Side-chain swaps in a minibinder against a Liquorilactobacillus hydrocarbon binding protein

The starting design was a 70-residue, three-helix minibinder set against a hydrocarbon binding protein from Liquorilactobacillus. Structures and outcomes here were all computed, so the binding verdicts are predictions with no experimental affinity data behind them.

Target sequence: MDVKLFHELLNNNEHTTLFGYALIRDALLPDLIGDNANILYWSGKKLAREFLLTTETDLPLFFKQANWGDLKKIKNDKKQQIFKLDGAIVTQRIKRTPKADFLLEAGFIAETIQNQRGFISETIIKDIDKRKNAVTFLNQLDPNDPIDPNLVPEQEPFHLTDTPQEESEKD

Starting binder: DDEFERLREMRKLLRKAVKILRKSNDEDSRREARELLIKFLKILNGDSDSEMSDEEEEFLVQIFFFLFLD

Modelled complex:
Amino acid sequence: MDVKLFHELLNNNEHTTLFGYALIRDALLPDLIGDNANILYWSGKKLAREFLLTTETDLPLFFKQANWGDLKKIKNDKKQQIFKLDGAIVTQRIKRTPKADFLLEAGFIAETIQNQRGFISETIIKDIDKRKNAVTFLNQLDPNDPIDPNLVPEQEPFHLTDTPQEESEKD
Amino acid sequence: DDEFERLREMRKLLRKAVKILRKSNDEDSRREARELLIKFLKILNGDSDSEMSDEEEEFLVQIFFFLFLD
């Protein structure tokens, strides 16, 4: 997939509706994958290899652009990271979809952190808080298991912001 | 935790299958990689006692080749 075609969609004034998003994410995808919902974790890893984010702050920005919610890192150790996900779309999915999953997001987080830190990482959904409408992800790095250089993505970084080199010589 | 160990085992199976196919794409290599992906699918399904048909198995194997070979 040529992810460069997605650059024009960043910071776009056109909006998808919550209904349109939910049709794809919470109706169509579950129907297509059936009893294999855990495929979404591995699909999220594939997306992270295609939309390669190289800067730590890009992960919350990508979640915002993709309308996945407001992602915050609330703990950062050498072996573990904890993320909290909330926001309007997360609230609507939790309220309206009793079996709403966040496996796609978990897989995307795991692969992104793995690519940024250089060590194998996995992410689990620690908690879905239906009272506060928030999801907690636990990412675990294995410092003794570096990634295989032959499996490192060859994709160019996906830039969420304009490059400074395109600015005029105002200085 | 058991959930992390499950994911790590699944990842190891996929890494091995990809490594085999990147080294060689002959019939023996494809058969070996396919066997690893069948093990992956069994873990994905939680070792349920429901059996997959050959057609379901082949469909899921092709999906996982798409996810990991591209």
């Amino acid at each position: 997939m040529d992810v460069k075609l997605f650059h024009e969609l960043l910071n776009n004034n056109e909006h998808t509706t919550l209904f349109g998003y939910a049709l794809i994410r919470d109706a169509l995808l579950p129907d297509l994958i059936g009893d294999n919902a855990n495929i979404l974790y591995w699909s999220g890893k594939k997306l992270a290899r295609e939309f390669l984010l190289t800067t730590e702050t890009d992960l919350p920005l990508f979640f915002k652009q993709a309308n996945w919610g407001d992602l915050k890192k609330i703990k950062n150790d050498k072996k573990q990271q904890i993320f909290k996900l909330d926001g309007a779309i997360v609230t609507q999915r939790i309220k309206r979809t009793p079996k709403a999953d966040f496996l796609l997001e978990a897989g995307f987080i795991a692969e992104t952190i793995q690519n940024q830190r250089g060590f194998i990482s996995e992410t689990i959904i620690k908690d879905i808080d239906k009272r506060k409408n928030a999801v907690t992800f636990l990412n675990q790095l294995d410092p003794n298991d570096p990634i295989d250089p032959n499996l490192v993505p060859e994709q160019e970084p996906f830039h969420l912001t304009d490059t400074p080199q395109e600015e005029s010589e105002k200085d | 935790d058991d959930e992390f160990e499950r994911l790590r085992e699944m990842r190891k199976l996929l890494r091995k299958a990809v490594k085999i196919l990147r080294k060689s794409n002959d019939e023996d290599s494809r058969r070996e990689a396919r066997e690893l992906l069948i093990k992956f699918l069994k873990i994905l399904n939680g070792d349920s006692d429901s059996e997959m048909s050959d057609e379901e198995e082949e469909f899921l194997v092709q999906i996982f080749f798409f996810l990991f070979l591209d």

The binder's first helix laid F4 across the target's strands at E122, I124 and L138, while its R11 formed salt bridges with target E122 and D145. Binder M10, L14 and F40 gathered around target W42, and the third helix ran along target I39, S43 and K46. Each variant was built on the best design so far and compared with it.

Introduced into the binder's third helix, L60→F was predicted to be neutral for binding. The ring packed against target N36 just as leucine had. Binder L67 picked up target I39 while binder F64 lost I39 and W42, so the extra bulk seemed only to redistribute the packing.

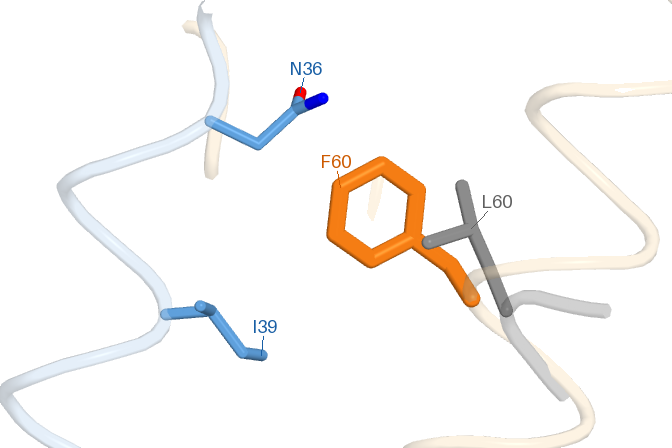
L60→F near target N36 and I39, with the old side chain gray, the new one orange and target residues blue. Here and below, any dashes link polar atoms that lie close in one sampled model; the text follows the consensus of the predictions, so the two can differ.

As far as predicted binding went, F68→R in the same helix was neutral. Phenylalanine had rested against target W42 and R49, whereas arginine kept only a backbone hydrogen bond with R49. The ring was apparently dispensable at this stage, and the starting design stayed in place.

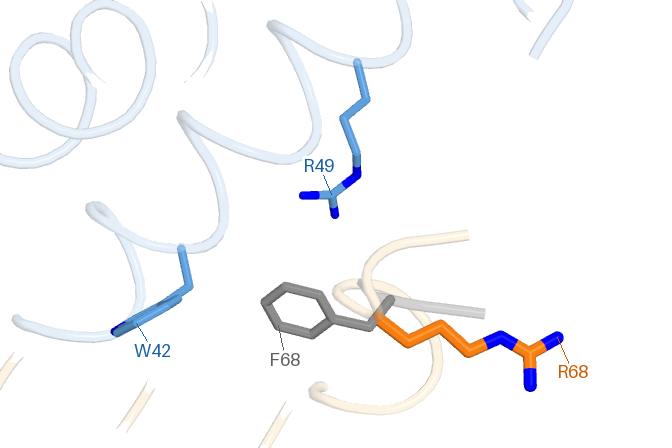
F68→R with target W42 and R49.

The verdict on K19→L together with L67→H was a predicted improvement. In the first helix, lysine had made no lasting contact, but leucine reached the hydrophobic target L151. Histidine at 67 still lay against target K46, gave up a backbone hydrogen bond with R49 and hydrogen-bonded to S43, a suitable partner for a polar ring. Either swap could have been responsible, and both were carried forward.

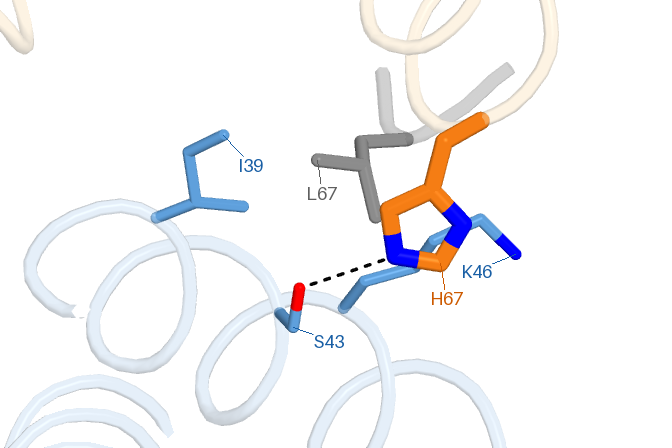
L67→H with target I39, S43 and K46.

Binding was evaluated for R22→K in the first helix, and the prediction was that it helped. Both side chains were positive and both hydrogen-bonded to the backbone of target N150, so the contacts did not explain the gain. K22 was kept.

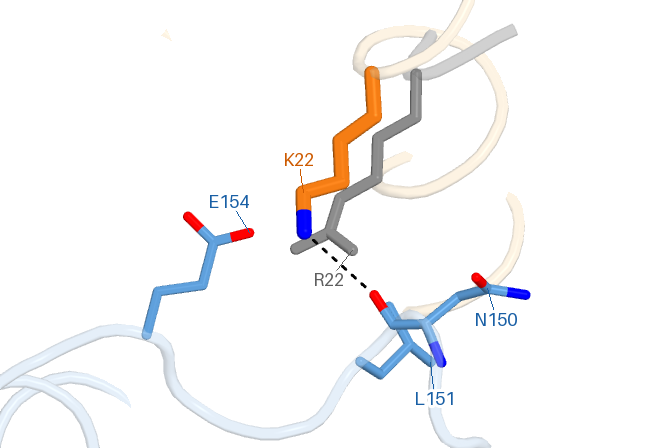
R22→K with target N150, L151 and E154.

Following F40→M in the second helix, the target was expected to be bound far less well. Phenylalanine had touched both target I39 and W42, and methionine reached only W42. Despite some new packing nearby, binder R11 lost its salt bridge to target D145, and binder H67 its hydrogen bond to target S43. The rigid ring may have braced this region better than a flexible chain could. F40 stayed.

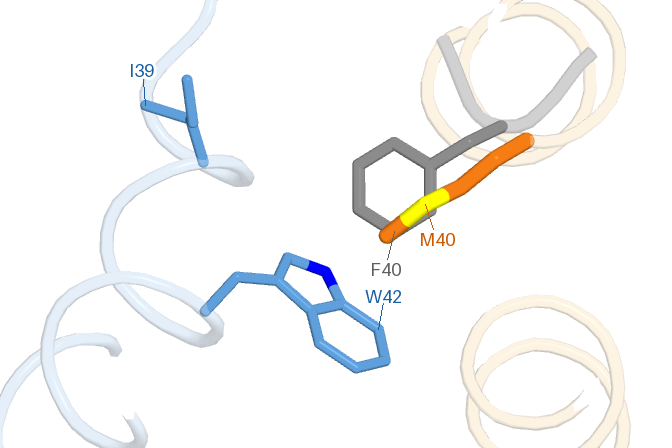
F40→M with target I39 and W42.

Introduced together, R8→L, R15→L, L44→M and F64→M made no real difference to predicted binding. Binder position 8 traded a hydrogen bond with target Q140 for packing on E122. Position 15 still met target L151, position 44 still met N38 and I39, and M64 only grazed I39, where phenylalanine had covered N36 and I39. Gains and losses may have cancelled, and none of the swaps was kept.

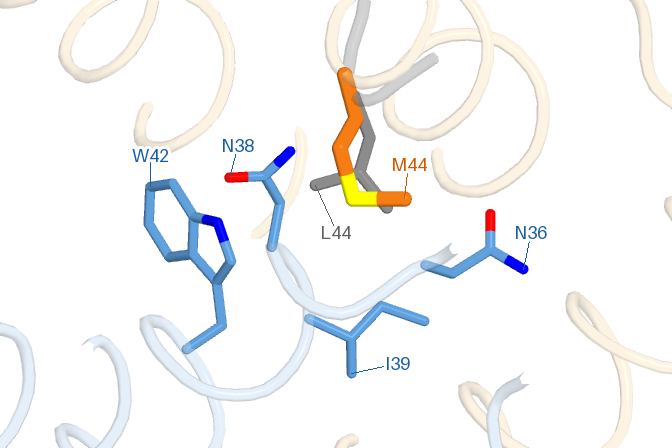
L44→M with target N36, N38, I39 and W42.

For modelled binding, the combination of M10→E, S48→K, L60→F and F64→M was beneficial. Methionine at 10 had simply packed on target W42; glutamate packed there and added a hydrogen bond, chemistry suited to the NH of a tryptophan ring. Binder F60 sat more firmly on target N36 than leucine had, M64 kept I39 but left N36, and loop position 48 made no steady contact either way. All four were carried forward, though this comparison could not divide the credit.

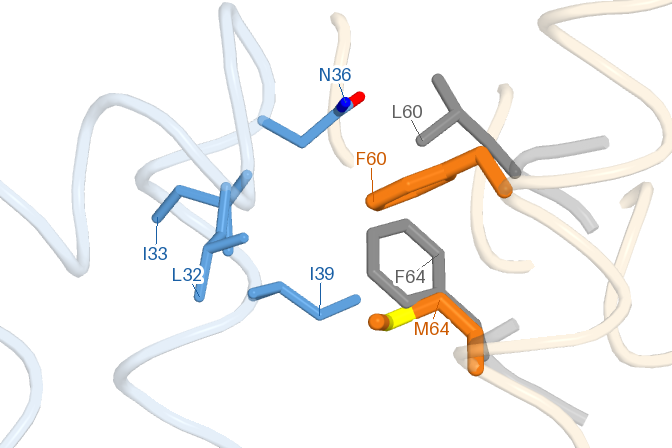
L60→F and F64→M with target L32, I33, N36 and I39.

The result for E10→A on its own was a large predicted setback. Alanine still touched target W42 but could not hydrogen-bond to it, and binder N45 lost a hydrogen bond with target N36. That suggested glutamate's polar tip mattered in this version of the binder, and it was retained.

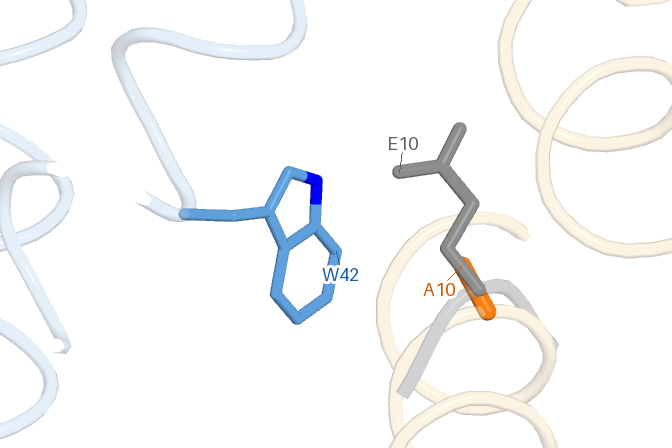
E10→A with target W42.

E10→Y was also evaluated, and it was predicted to hurt binding badly. This variant could not be placed on the target with confidence, leaving no reliable contacts to compare. A bulky ring may not have fitted where glutamate met target W42, but that was only a guess.

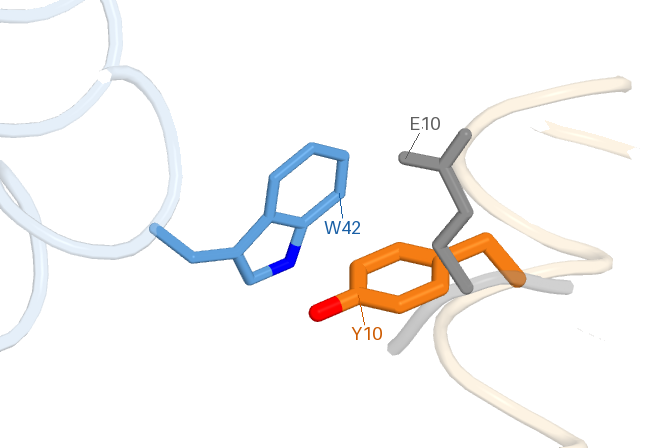
E10→Y with target W42.

After R6→G in the first helix, the target was expected to be bound about as well as before. Arginine had only brushed target N38, and glycine made no steady contact, so there was probably little to lose. The swap was not adopted.

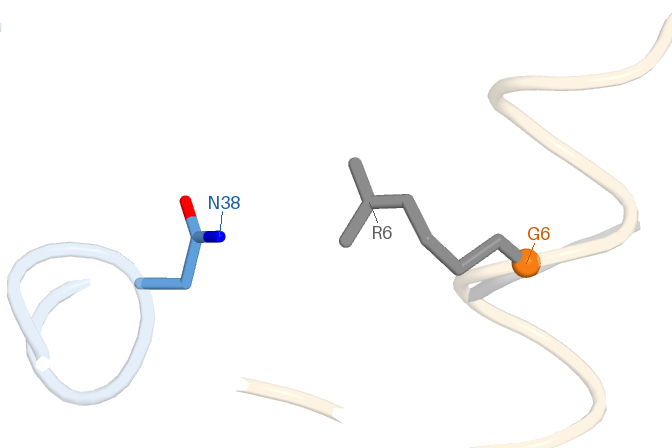
R6→G with target N38.

Introduced into the same helix, R15→K was a neutral change in the predictions. Lysine lay against target L151 as arginine had, and as leucine had in an earlier variant. That contact seemed to need only a stretch of hydrocarbon, which all three offered. R15 remained.

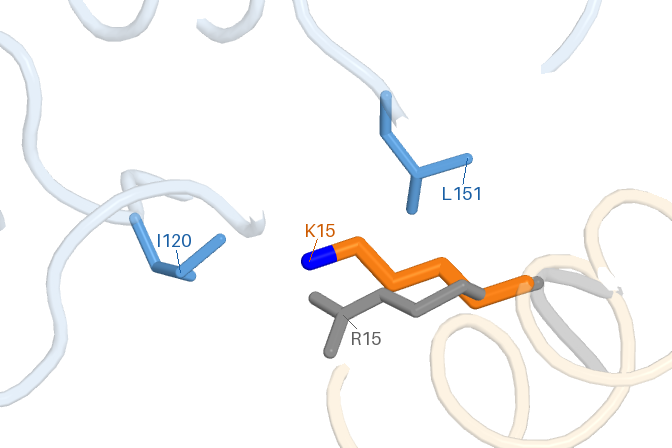
R15→K with target I120 and L151.

As far as computed binding went, the set of R6→K, R11→E, V18→D and M64→T was detrimental. Binder position 11 still packed on target W42 and I120, but reversing its charge broke the salt bridge with target E122. It gained one with target K45, at the price of sitting near the acidic E111 and E122. Binder K6 still just brushed target N38, D18 packed on L151, and T64 barely reached I39. Repulsion at 11 was a plausible cause, although no variant isolated it. The set was dropped.

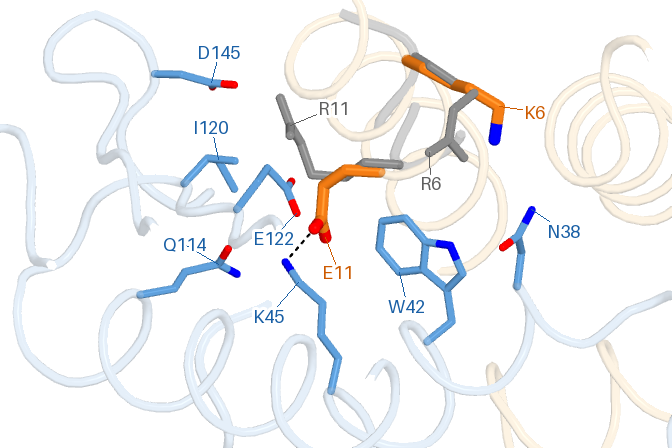
R11→E and R6→K with target N38, W42, K45, I120, E122 and D145.

The summary for E10→A, S29→A, F60→M and D70→V together was no clear change in predicted binding. Alanine again lacked the hydrogen bond to target W42, methionine at 60 reached target I33 as well as N36, and binder positions 29 and 70 had no steady contact before or after. Since E10→A alone had fared so poorly, the other swaps may have compensated, perhaps through M60's wider packing. The hydrogen bond was evidently not required in every setting. None of these swaps was kept.

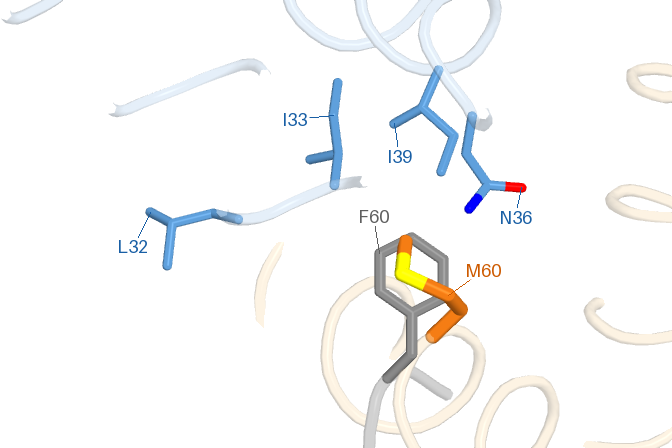
F60→M with target L32, I33, N36 and I39.

When L14→V in the first helix was evaluated, it hurt predicted binding severely. Leucine had packed on target W42, while valine, one carbon shorter, made no steady target contact. Binder F68 also came off target I39. Reach seemed to matter here, and valine's poorer fit in helices may have added to the cost. L14 stayed.

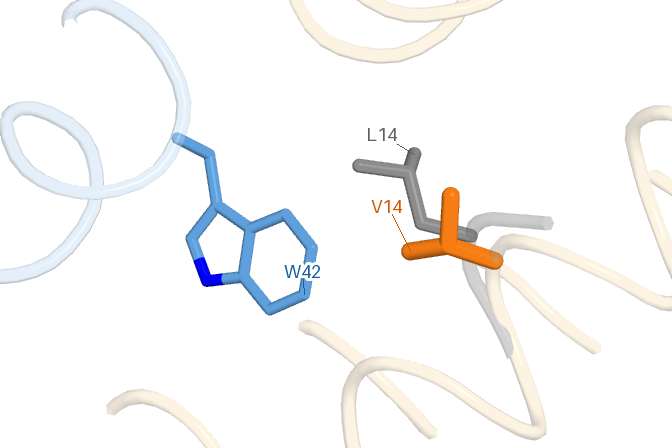
L14→V with target W42.

Following F60→Y, the target was expected to be bound as well as by the best design so far. The hydroxyl-bearing ring packed on target I33 instead of N36, apparently an even trade at a tolerant position. Phenylalanine was left in place.

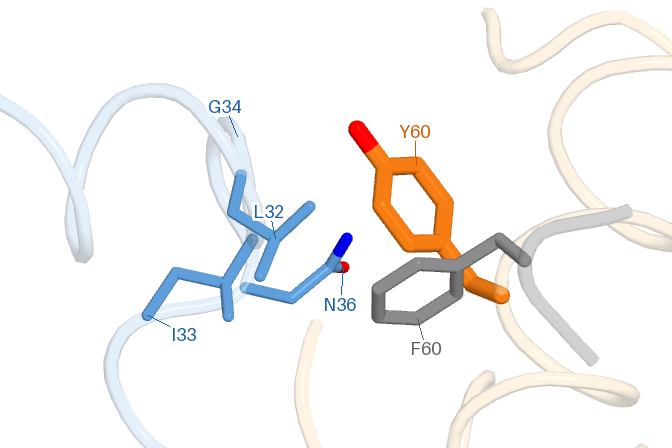
F60→Y with target L32, I33, G34 and N36.

Introduced into the first helix, V18→R was a predicted improvement. Valine had scarcely reached target L151, whereas the long arginine packed against both L151 and R49, and binder L44 gained contact with target W42. Being close to R49 put like charges together, but the added packing presumably outweighed that. The swap was kept.

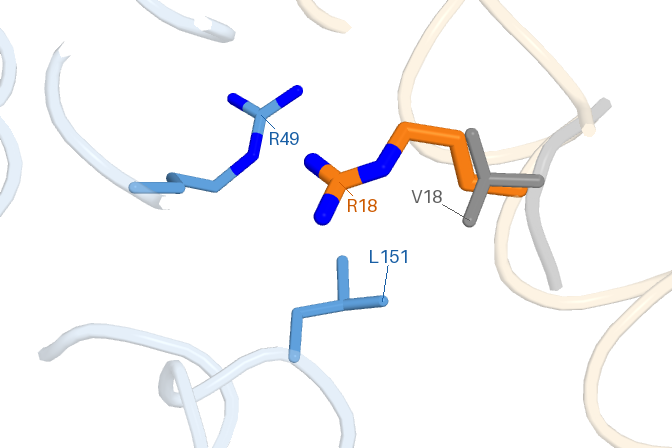
V18→R with target R49 and L151.

That variant was the best overall, predicted to bind far better than the start and with a confidently modelled interface. It carried M10→E, V18→R, K19→L, R22→K, S48→K, L60→F, F64→M and L67→H.

Final binder: DDEFERLREERKLLRKARLILKKSNDEDSRREARELLIKFLKILNGDKDSEMSDEEEEFFVQIMFFHFLD

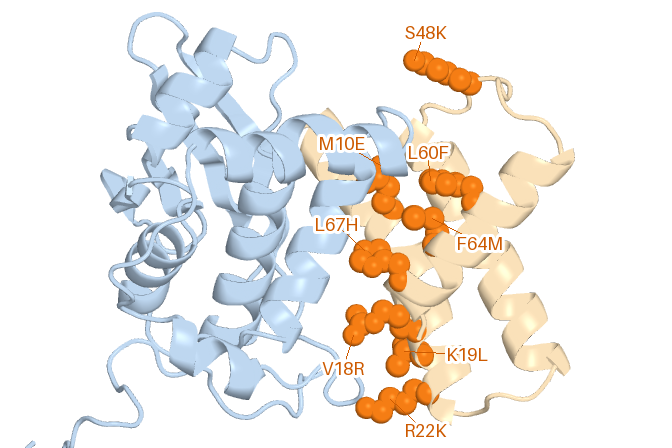
The final complex, with the target pale blue, the binder pale orange and side chains that differ from the start as orange spheres.

Taken together, the predictions favored a binder that surrounds target W42, with a full-length leucine at binder position 14, an aromatic ring at 40 that can also reach toward I39, and a hydrogen-bonding glutamate at 10. They favored long side chains at binder positions 18 and 19 against target L151, lysine over arginine at 22, and histidine at 67 facing target S43, although the swaps at 19 and 67 were only tested as a pair. Binder R11 suited the acidic target E122 and D145. Binder F4 and L7 also sat in the interface but were never varied.

Binder positions 6, 15 and 60, and 68 in the starting design, tolerated the swaps tried. The changes to avoid, according to the predictions, were shortening L14, replacing the ring at 40 with methionine, putting tyrosine or an uncompensated alanine at 10 and, less certainly, placing a negative charge at 11.